Designing a nanobody against Zymobacter ZapA

The target was ZapA from Zymobacter, a bacterial cell division protein. The site was a largely helical surface mixing hydrophobic, polar and charged side chains.

Target sequence: MSDSPTTTNITLLGHTYTISCRPGEEGALLRSARYLDNALEGIKSRIKTHDNEKIALMAALNITHELLDCLSTLKDQKHQVEGMISRLEGALARVDRQLSPKE

Starting nanobody (VHH): QVQLVESGGGLVQPGGSLRLSCAASGFPINGFRMSWVRQAPGEGFEWVSSILMSGLTKDGDSAKGRFTTSRDDAKNTLYLQMSNLQPEDTGVYYCATEFYGIDGKPESSWGQGTQVTVSS

The predicted pose of the binder on its target:
């Protein structure tokens, strides 16, 4: 039983590339290509250059910056959830003391 | 060729709501981080919120719990839904794009702004 590779066509800066991928990964690859192409086209519209290598490097820099921002945001959200759990645990402990008569 | 045009500002009473729009042309709005920035009279600029290329939003302290940033990629338009507005929210609201250039300086473009006035 083998998953034979398939191919998917992606478009980056108006050029079509044929990419080999596992069956079932086509959707994720297309989403990644669309994300990258949005950044490439955005950079191209702003710097007015024909140097695709420069456009690609700038796109990669800005995608990396966004990735690190997203990771930082996830870390902050995890911390906030942990704090909410602690406050709820404290509130439940206070309610339990009020409902459980002491000797 | 790159243009950002804000709209939807106006006069509202405290507790009111407004929806700001920023129509972009000359570039795909989902290819950059997009931000809302505001300036109160006689004050400096305050970052309100951003939406990343991925669609993830980041809110400044003034926006948390009250403002929602979104975008419509098909219309190439950024939105700021503001609720429970207070007089301190009064100011000019700008839509901006920014990205890191290879020469080491951030590059940005700003719209002309739309006025929001909150008063009784």
């Amino acid at each position: 039983m083998s998953d034979s590779p398939t191919t998917t066509n992606i478009t980056l800066l108006g050029h079509t590339y044929t990419i080999s991928c596992r069956p079932g990964e086509e959707g994720a690859l297309l989403r990644s290509a669309r994300y990258l192409d949005n950044a490439l086209e955005g950079i191209k519209s702003r710097i007015k250059t024909h140097d695709n290598e420069k456009i690609a490097l700038m796109a990669a820099l800005n995608i990396t910056h966004e990735l690190l921002d997203c990771l930082s945001t996830l870390k902050d959200q995890k911390h906030q959830v942990e704090g909410m759990i602690s406050r709820l645990e404290g509130a439940l402990a206070r309610v339990d003391r009020q409902l459980s008569p002491k000797e | 060729q790159v243009q950002l045009v804000e709209s939807g500002g106006g006069l509202v009473q405290p507790g009111g709501s407004l929806r700001l729009s920023c129509a972009a042309s000359g570039f795909p709005i989902n290819g950059f981080r997009m931000s809302w920035v505001r300036q109160a009279p006689g004050e400096g600029f305050e970052w309100v919120s951003s939406i990343l290329m991925s669609g993830l939003t980041k809110d400044g302290d003034s926006a948390k719990g009250r403002f929602t940033t979104s975008r419509d990629d098909a219309k190439n338009t950024l939105y700021l839904q503001m609720s429970n507005l207070q007089p301190e929210d009064t100011g000019v609201y700008y839509c901006a794009t920014e990205f890191y250039g290879i020469d080491g300086k951030p590059e940005s473009s700003w719209g002309q702004g739309t006025q929001v006035t909150v008063s009784s």

Numbering ran sequentially along each chain, without an antibody scheme. All structures and binding outcomes were computed, and none was measured. Every edit was to the binder, and each step began from the working design, the best one so far.

At the start, the binder's CDR1 loop laid F32 against target G42, I43 and R46 and paired R33 with target D69. CDR2 gathered around target E66, while CDR3 set F99 among target I43, R46, I47 and M58, and Y100 against target L61, N62 and H65.

Step 1 combined M53H and S54Y in CDR2 with Y100M and E107W in CDR3. Benchmarked against the working design, the variant ranked lower for predicted binding. M53 had lain against target Y35, A39 and I63, and S54 had hydrogen-bonded to target E66. Polar histidine may have suited that hydrophobic patch poorly, but the variant could not be placed reliably.

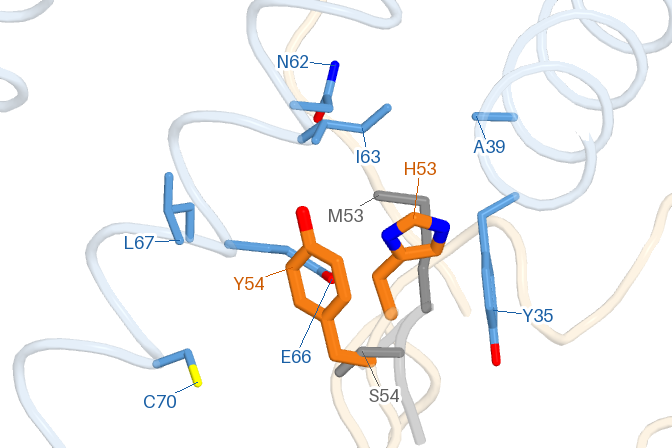
M53H and S54Y near target Y35, I63 and E66, with old side chains gray, new ones orange and target residues blue. Here and below, any dashes link polar atoms that lie close in one sampled model; the text follows the consensus of the predictions, so the two can differ.

Step 2 made F27L in CDR1 and Y100V. In silico, the pair left affinity about the same, and it was not kept. F27 had only grazed target S45, whereas Y100 had packed around target N62 and bonded to it through the backbone. The new pose was uncertain, but the result suggested that the tyrosine ring was dispensable.

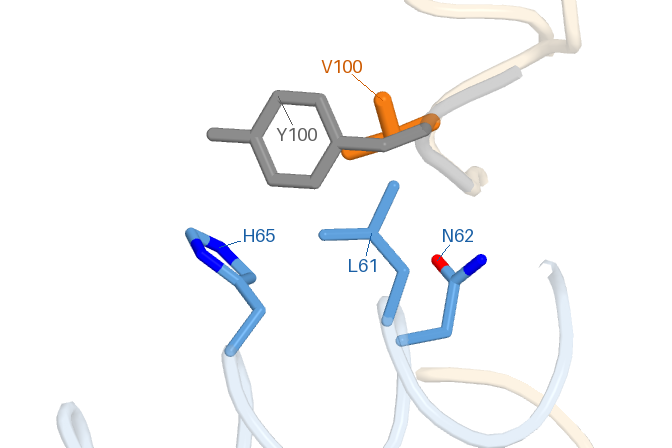
Y100V beside target L61, N62 and H65.

Step 3 made R33T and M53N. The variant's predicted affinity decreased. Threonine could not reproduce the salt bridge to target D69, and asparagine offered less hydrophobic surface to target Y35, A39 and I63. Either loss could have mattered, and no dependable structure emerged.

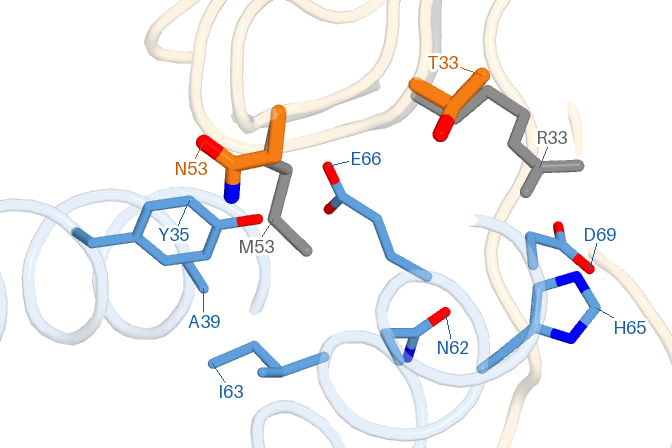
M53N and R33T near target Y35, I63, E66 and D69.

Step 4 made L52F and S54V in CDR2. Set against the working design, the variant ranked far higher for predicted binding, and both edits were carried forward. L52 had touched only target E66, while F52 spread across E66, D69, C70 and T73. V54 gave up serine's hydrogen bonds to target E66 and rested on target Y35. Broader packing probably outweighed the lost bonds, for which water competes, though neither edit was tested alone.

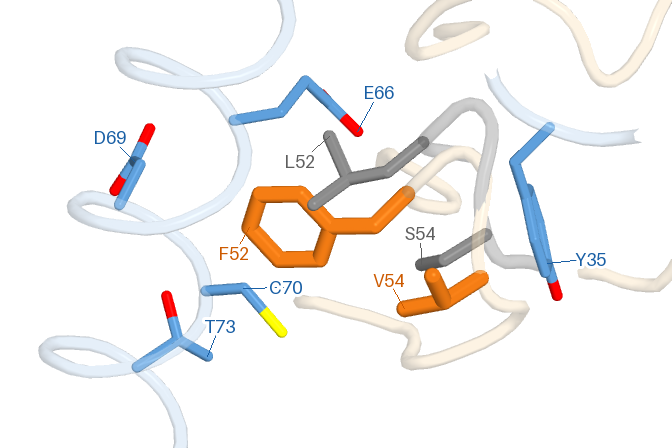
L52F and S54V with target Y35, E66, D69, C70 and T73.

Step 5 changed all three loops with P28M, L56M, F99R and I102V. In silico, these edits lowered affinity. M56 kept leucine's partners, M28 lost target E41, and V102 moved from target K54 and M58 to I47. F99 had covered target I43, R46 and I47, but R99 met only R46, bringing two positive charges together. Repulsion and lost packing were plausible causes.

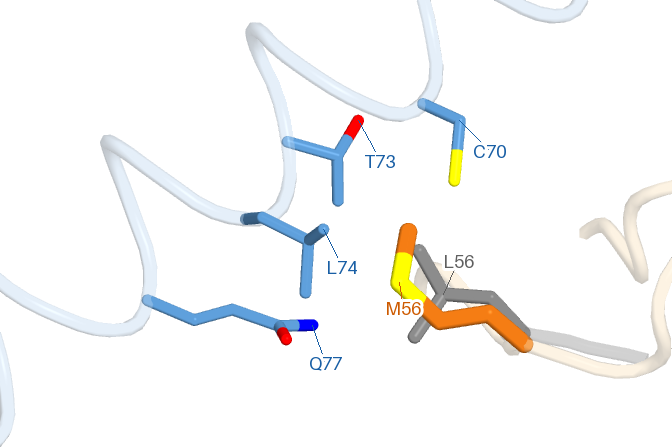
L56M beside target C70, T73, L74 and Q77.

Step 6 made L56N and E107K. The variant's modelled affinity fell. Of leucine's contacts with target C70, T73 and L74, N56 retained only C70. E107 had lacked a stable partner, and K107 brushed target R46, where another positive charge may have been unwelcome.

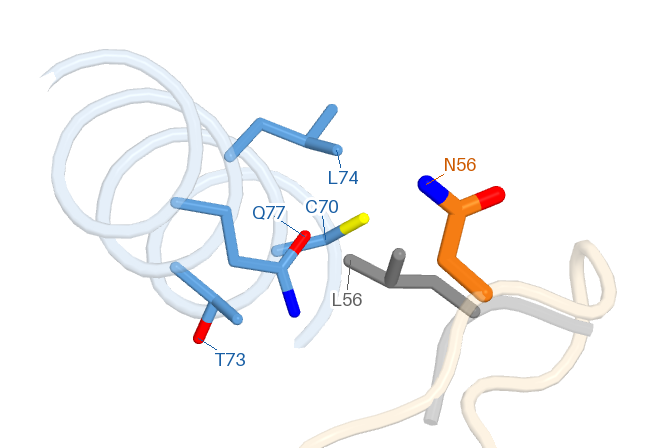
L56N beside target C70, T73 and L74.

Step 7 made M53W and Y100R. Compared with the working design, the variant ranked lower for predicted binding. W53 added target A39 and I63 to methionine's contacts, but binder F32 lost A39. R100 kept the backbone bond to target N62 while ceasing to pack on N62 and H65. Crowding by tryptophan or the new charge might have been responsible.

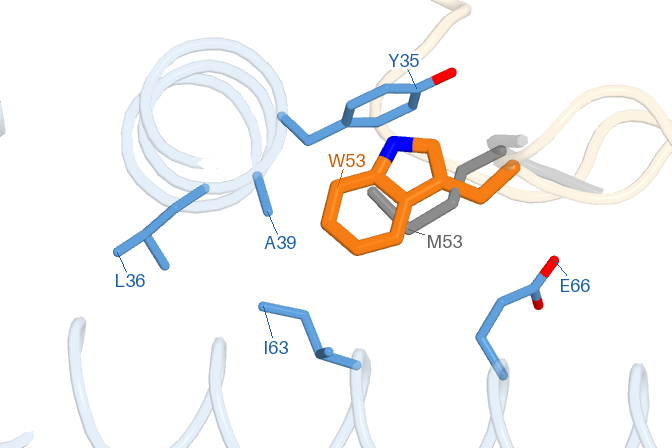
M53W among target Y35, A39, I63 and E66.

Step 8 made Y100F and S109V in CDR3. In silico, affinity hardly moved, so the working design stood. F100 preserved tyrosine's contacts and added target L61, suggesting that the hydroxyl contributed little. V109 exchanged a hydrogen bond to target R46 for packing, and binder E107 formed a salt bridge with R46, but contacts slipped in the other loops.

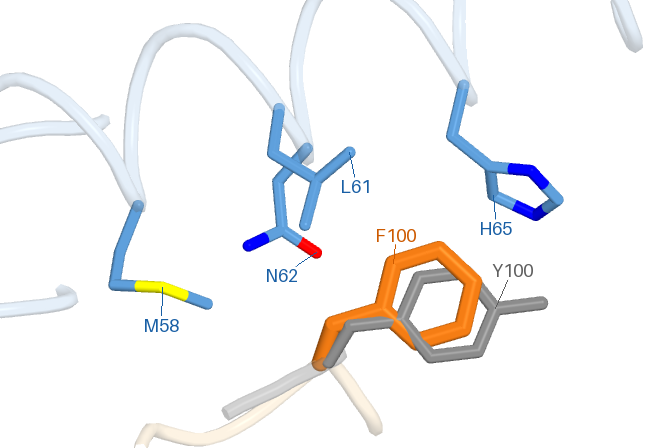
Y100F with target M58, L61, N62 and H65.

Step 9 combined G31N and R33L in CDR1 with I102T and S108L in CDR3. The variant's predicted affinity dropped sharply. R33 had formed salt bridges with target E66 and D69, which leucine could not do, and I102 had packed on target K54 and M58. G31 and S108 had made only glancing contact. Lost charge pairing was a reasonable suspect, although the new arrangement was unresolved.

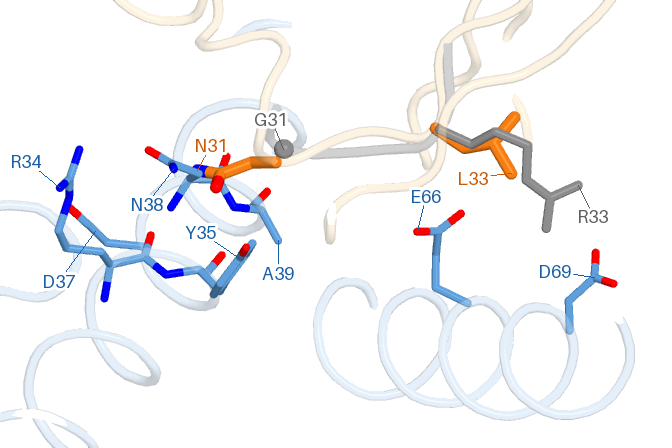
R33L and G31N, laid onto the earlier design's pose, near target N38, A39, E66 and D69.

Step 10 made F32L, R33S, Y100E and G101L. Benchmarked against the working design, the variant ranked far lower for predicted binding. It removed both the ring lying on target A39, G42, I43 and N62 and the charge facing target E66 and D69. It also put an acid where tyrosine had packed. Without a trustworthy pose, these effects could not be separated.

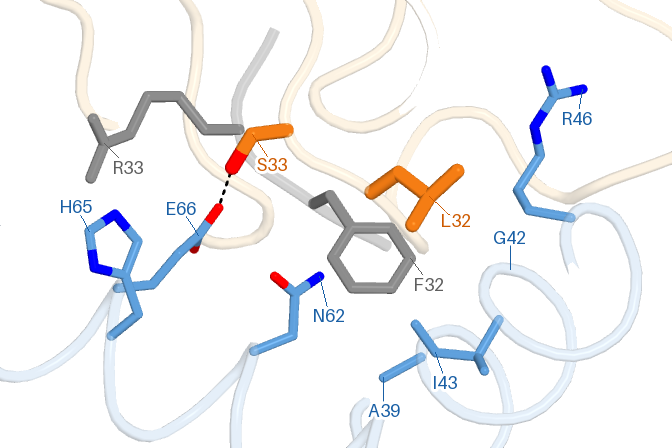
F32L and R33S near target A39, G42, I43 and E66.

Step 11 made F27Y, G31R, Y100K and G101Y. In silico, the set lowered affinity greatly. Yet Y27 reached target S45, R31 met target N38, E41 and G42, and Y101 met target L61 and H65, while K100 kept its backbone bond. Binder V2, G26 and P28 lost contacts, so the added bulk may have displaced that edge of the binder. New contacts alone were a poor guide.

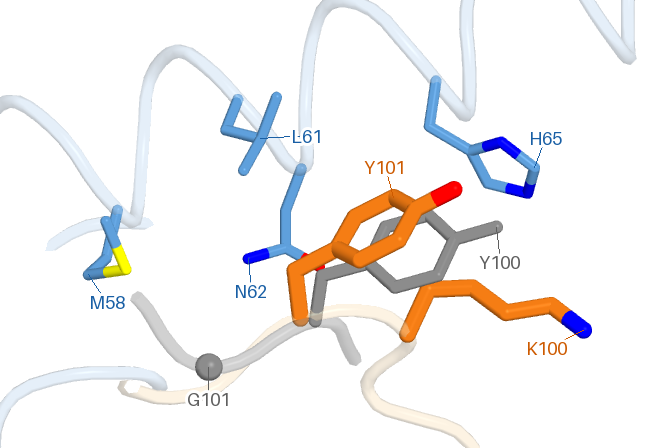
Y100K and G101Y with target M58, L61, N62 and H65.

Step 12 made P28L and L56F. The variant's computed affinity decreased. F56 extended leucine's reach to target Q77, but binder F52 lost target T73, and L28 lacked proline's contact with target E41. The two CDR2 rings may have competed for one stretch of helix, or the edit at 28 may have disturbed CDR1.

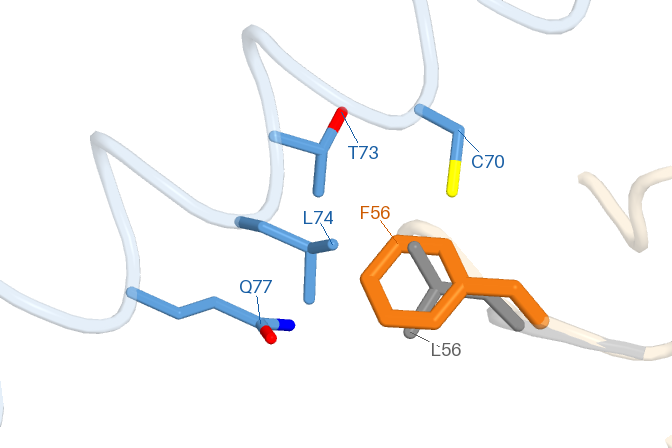
L56F beside target C70, T73, L74 and Q77.

Step 13 made G104S and S109I in CDR3. Against the working design, the variant ranked higher for predicted binding, and both edits were kept. Position 104 had no lasting contact before or after. I109 packed on target R46 in place of serine's hydrogen bond, binder E107 gained a salt bridge to R46, and binder M53 and F99 gained target I63 and M58, respectively. Valine had produced similar R46 contacts in step 8 without a net gain, so the larger side chain, the wider packing or the accompanying edits may have made the difference.

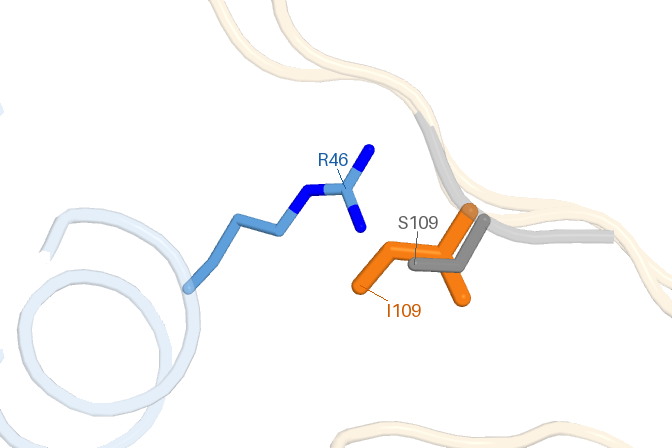
S109I beside target R46.

Step 14 made P28N and E107F. In silico, the pair weakened binding severely. F107 lost glutamate's salt bridge to target R46 and its packing on target I47, and found no replacement. N28 left target N38, and binder N30 lost its hydrogen bond there. Both loops appeared to have loosened.

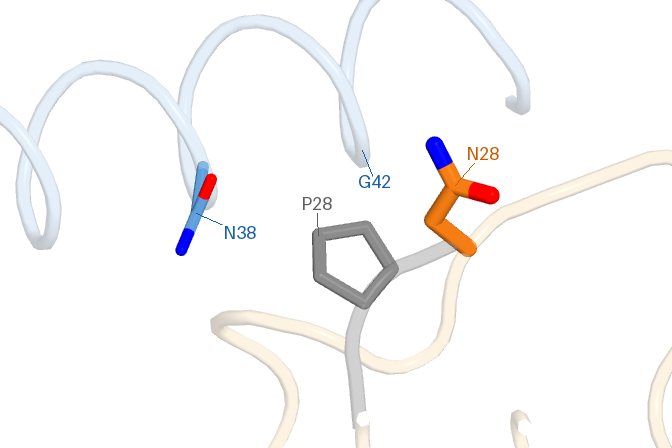
P28N near target N38 and G42.

Step 15 made P28T and G31Y. The variant's predicted affinity fell steeply. Y31 lay on target N38 and G42, but T28 came away from N38 and binder F32 lost target I43. As in step 11, a side chain in place of G31 seemed to gain contacts at its neighbors' expense.

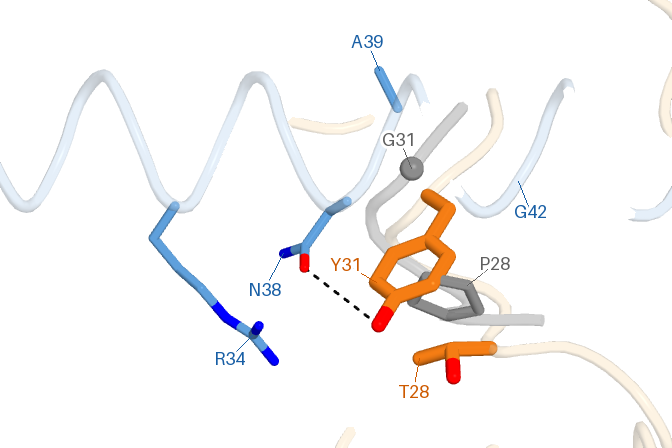
G31Y and P28T near target R34, N38, A39 and G42.

Step 16 made F27L and L56G. The variant ranked about level with the working design for predicted binding and was not adopted. G56 gave up all packing on target C70, T73 and L74, while L27 settled on target G42. Either L56 contributed less than its contacts implied, or gains elsewhere compensated.

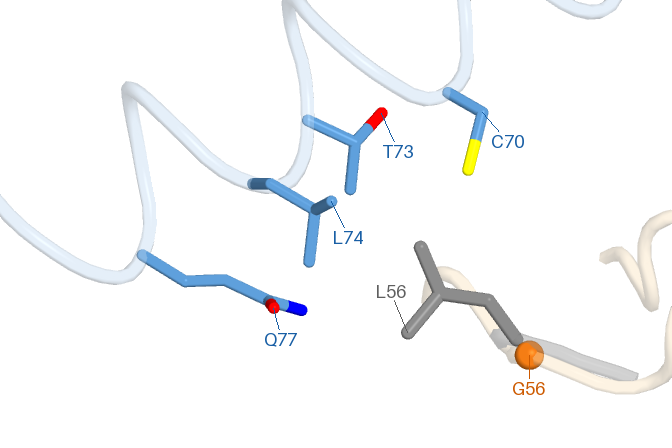
L56G beside target C70, T73, L74 and Q77.

Step 17 made T57N in CDR2 and E107S. In silico, these edits reduced affinity. N57 retained the bond to target Q77, which ran through the backbone. S107 lost both target R46 and I47, making removal of the acid the likelier cause.

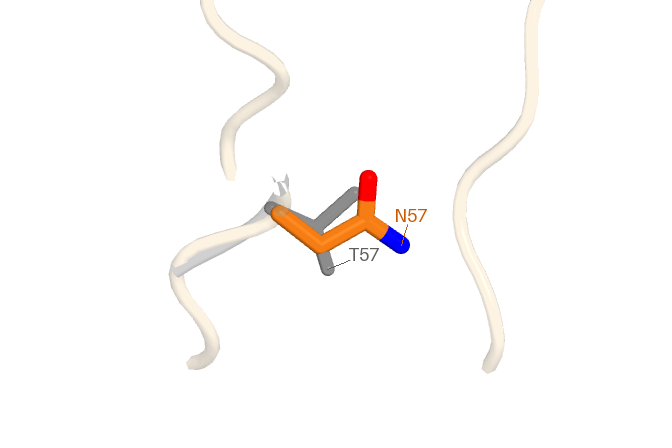
T57N, with no target residue close enough to be drawn.

Step 18 made P28A, R33K, G101R and E107D. The variant's predicted affinity increased, and all four edits were carried forward. A28 stayed on target N38, while K33 and D107 preserved the salt bridges to target D69 and R46. Where glycine had skimmed target M58, R101 packed on I47 and M58, presumably through its long aliphatic stem. Adding that packing while conserving both charges may have explained the gain.

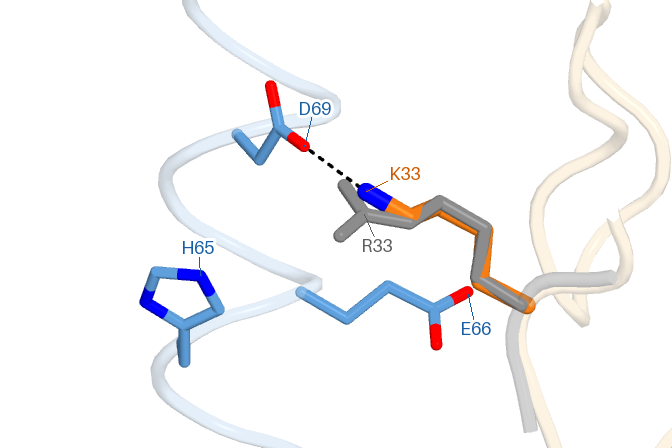
R33K with target H65, E66 and D69.

Step 19 made G26L in CDR1 and Y100H. Benchmarked against the working design, the variant ranked about equally for predicted binding and was set aside. L26, like glycine, only brushed target S45. H100 lost the packing on target N62 and H65 but kept the backbone bond, again suggesting a modest role for this side chain.

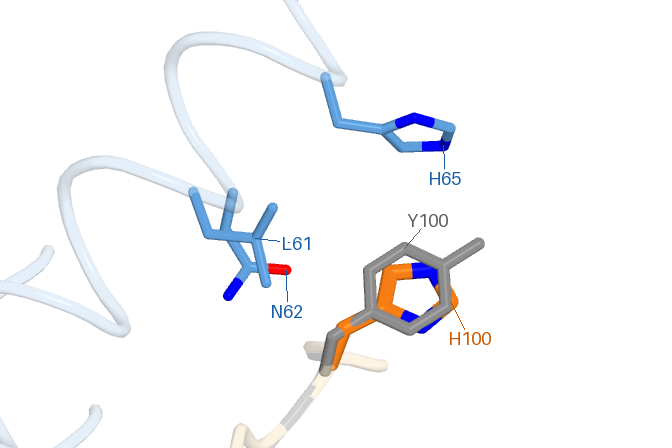
Y100H beside target L61, N62 and H65.

The best design came from step 18 and ranked far above the start for predicted binding, with a confidently modelled interface. It carried P28A, R33K, L52F, S54V, G101R, G104S, E107D and S109I.

Final sequence: QVQLVESGGGLVQPGGSLRLSCAASGFAINGFKMSWVRQAPGEGFEWVSSIFMVGLTKDGDSAKGRFTTSRDDAKNTLYLQMSNLQPEDTGVYYCATEFYRIDSKPDSIWGQGTQVTVSS

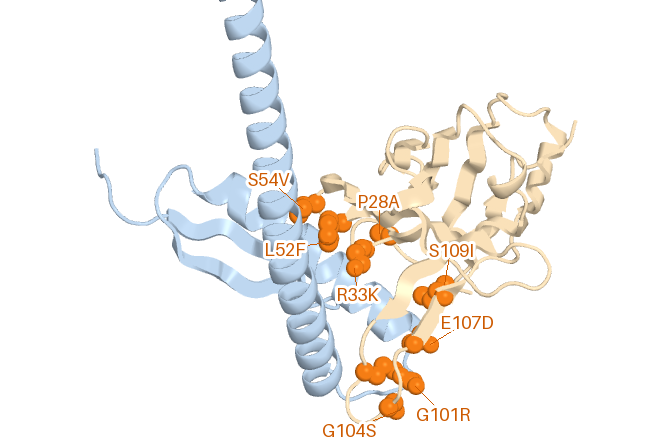
The final complex, with the target pale blue, the binder pale orange and side chains that differ from the start as orange spheres.

Because edits always came in groups, the lessons for single positions remained inferences. The predictions favored two charge pairs: lysine or arginine at binder 33 facing target D69, and an acid at binder 107 facing target R46. Around these they favored hydrophobic packing, with binder F32 over target A39, G42 and I43, binder M53 on target Y35 and I63, and binder F99 on target I43, R46 and I47. The largest gain came with binder F52, spanning target E66 to T73, together with V54. The favored design also laid binder I109 against target R46, and binder R101 and I102 around target M58.

The predictions tolerated valine, phenylalanine or histidine at binder 100, which bonded to target N62 through the backbone, and even glycine at 56. They disfavored variants that removed either charge pair, replaced M53 or G31, put a charged residue at 100, or brought a positive charge toward target R46. At binder 28, they favored compact proline or alanine over the longer or polar replacements tried.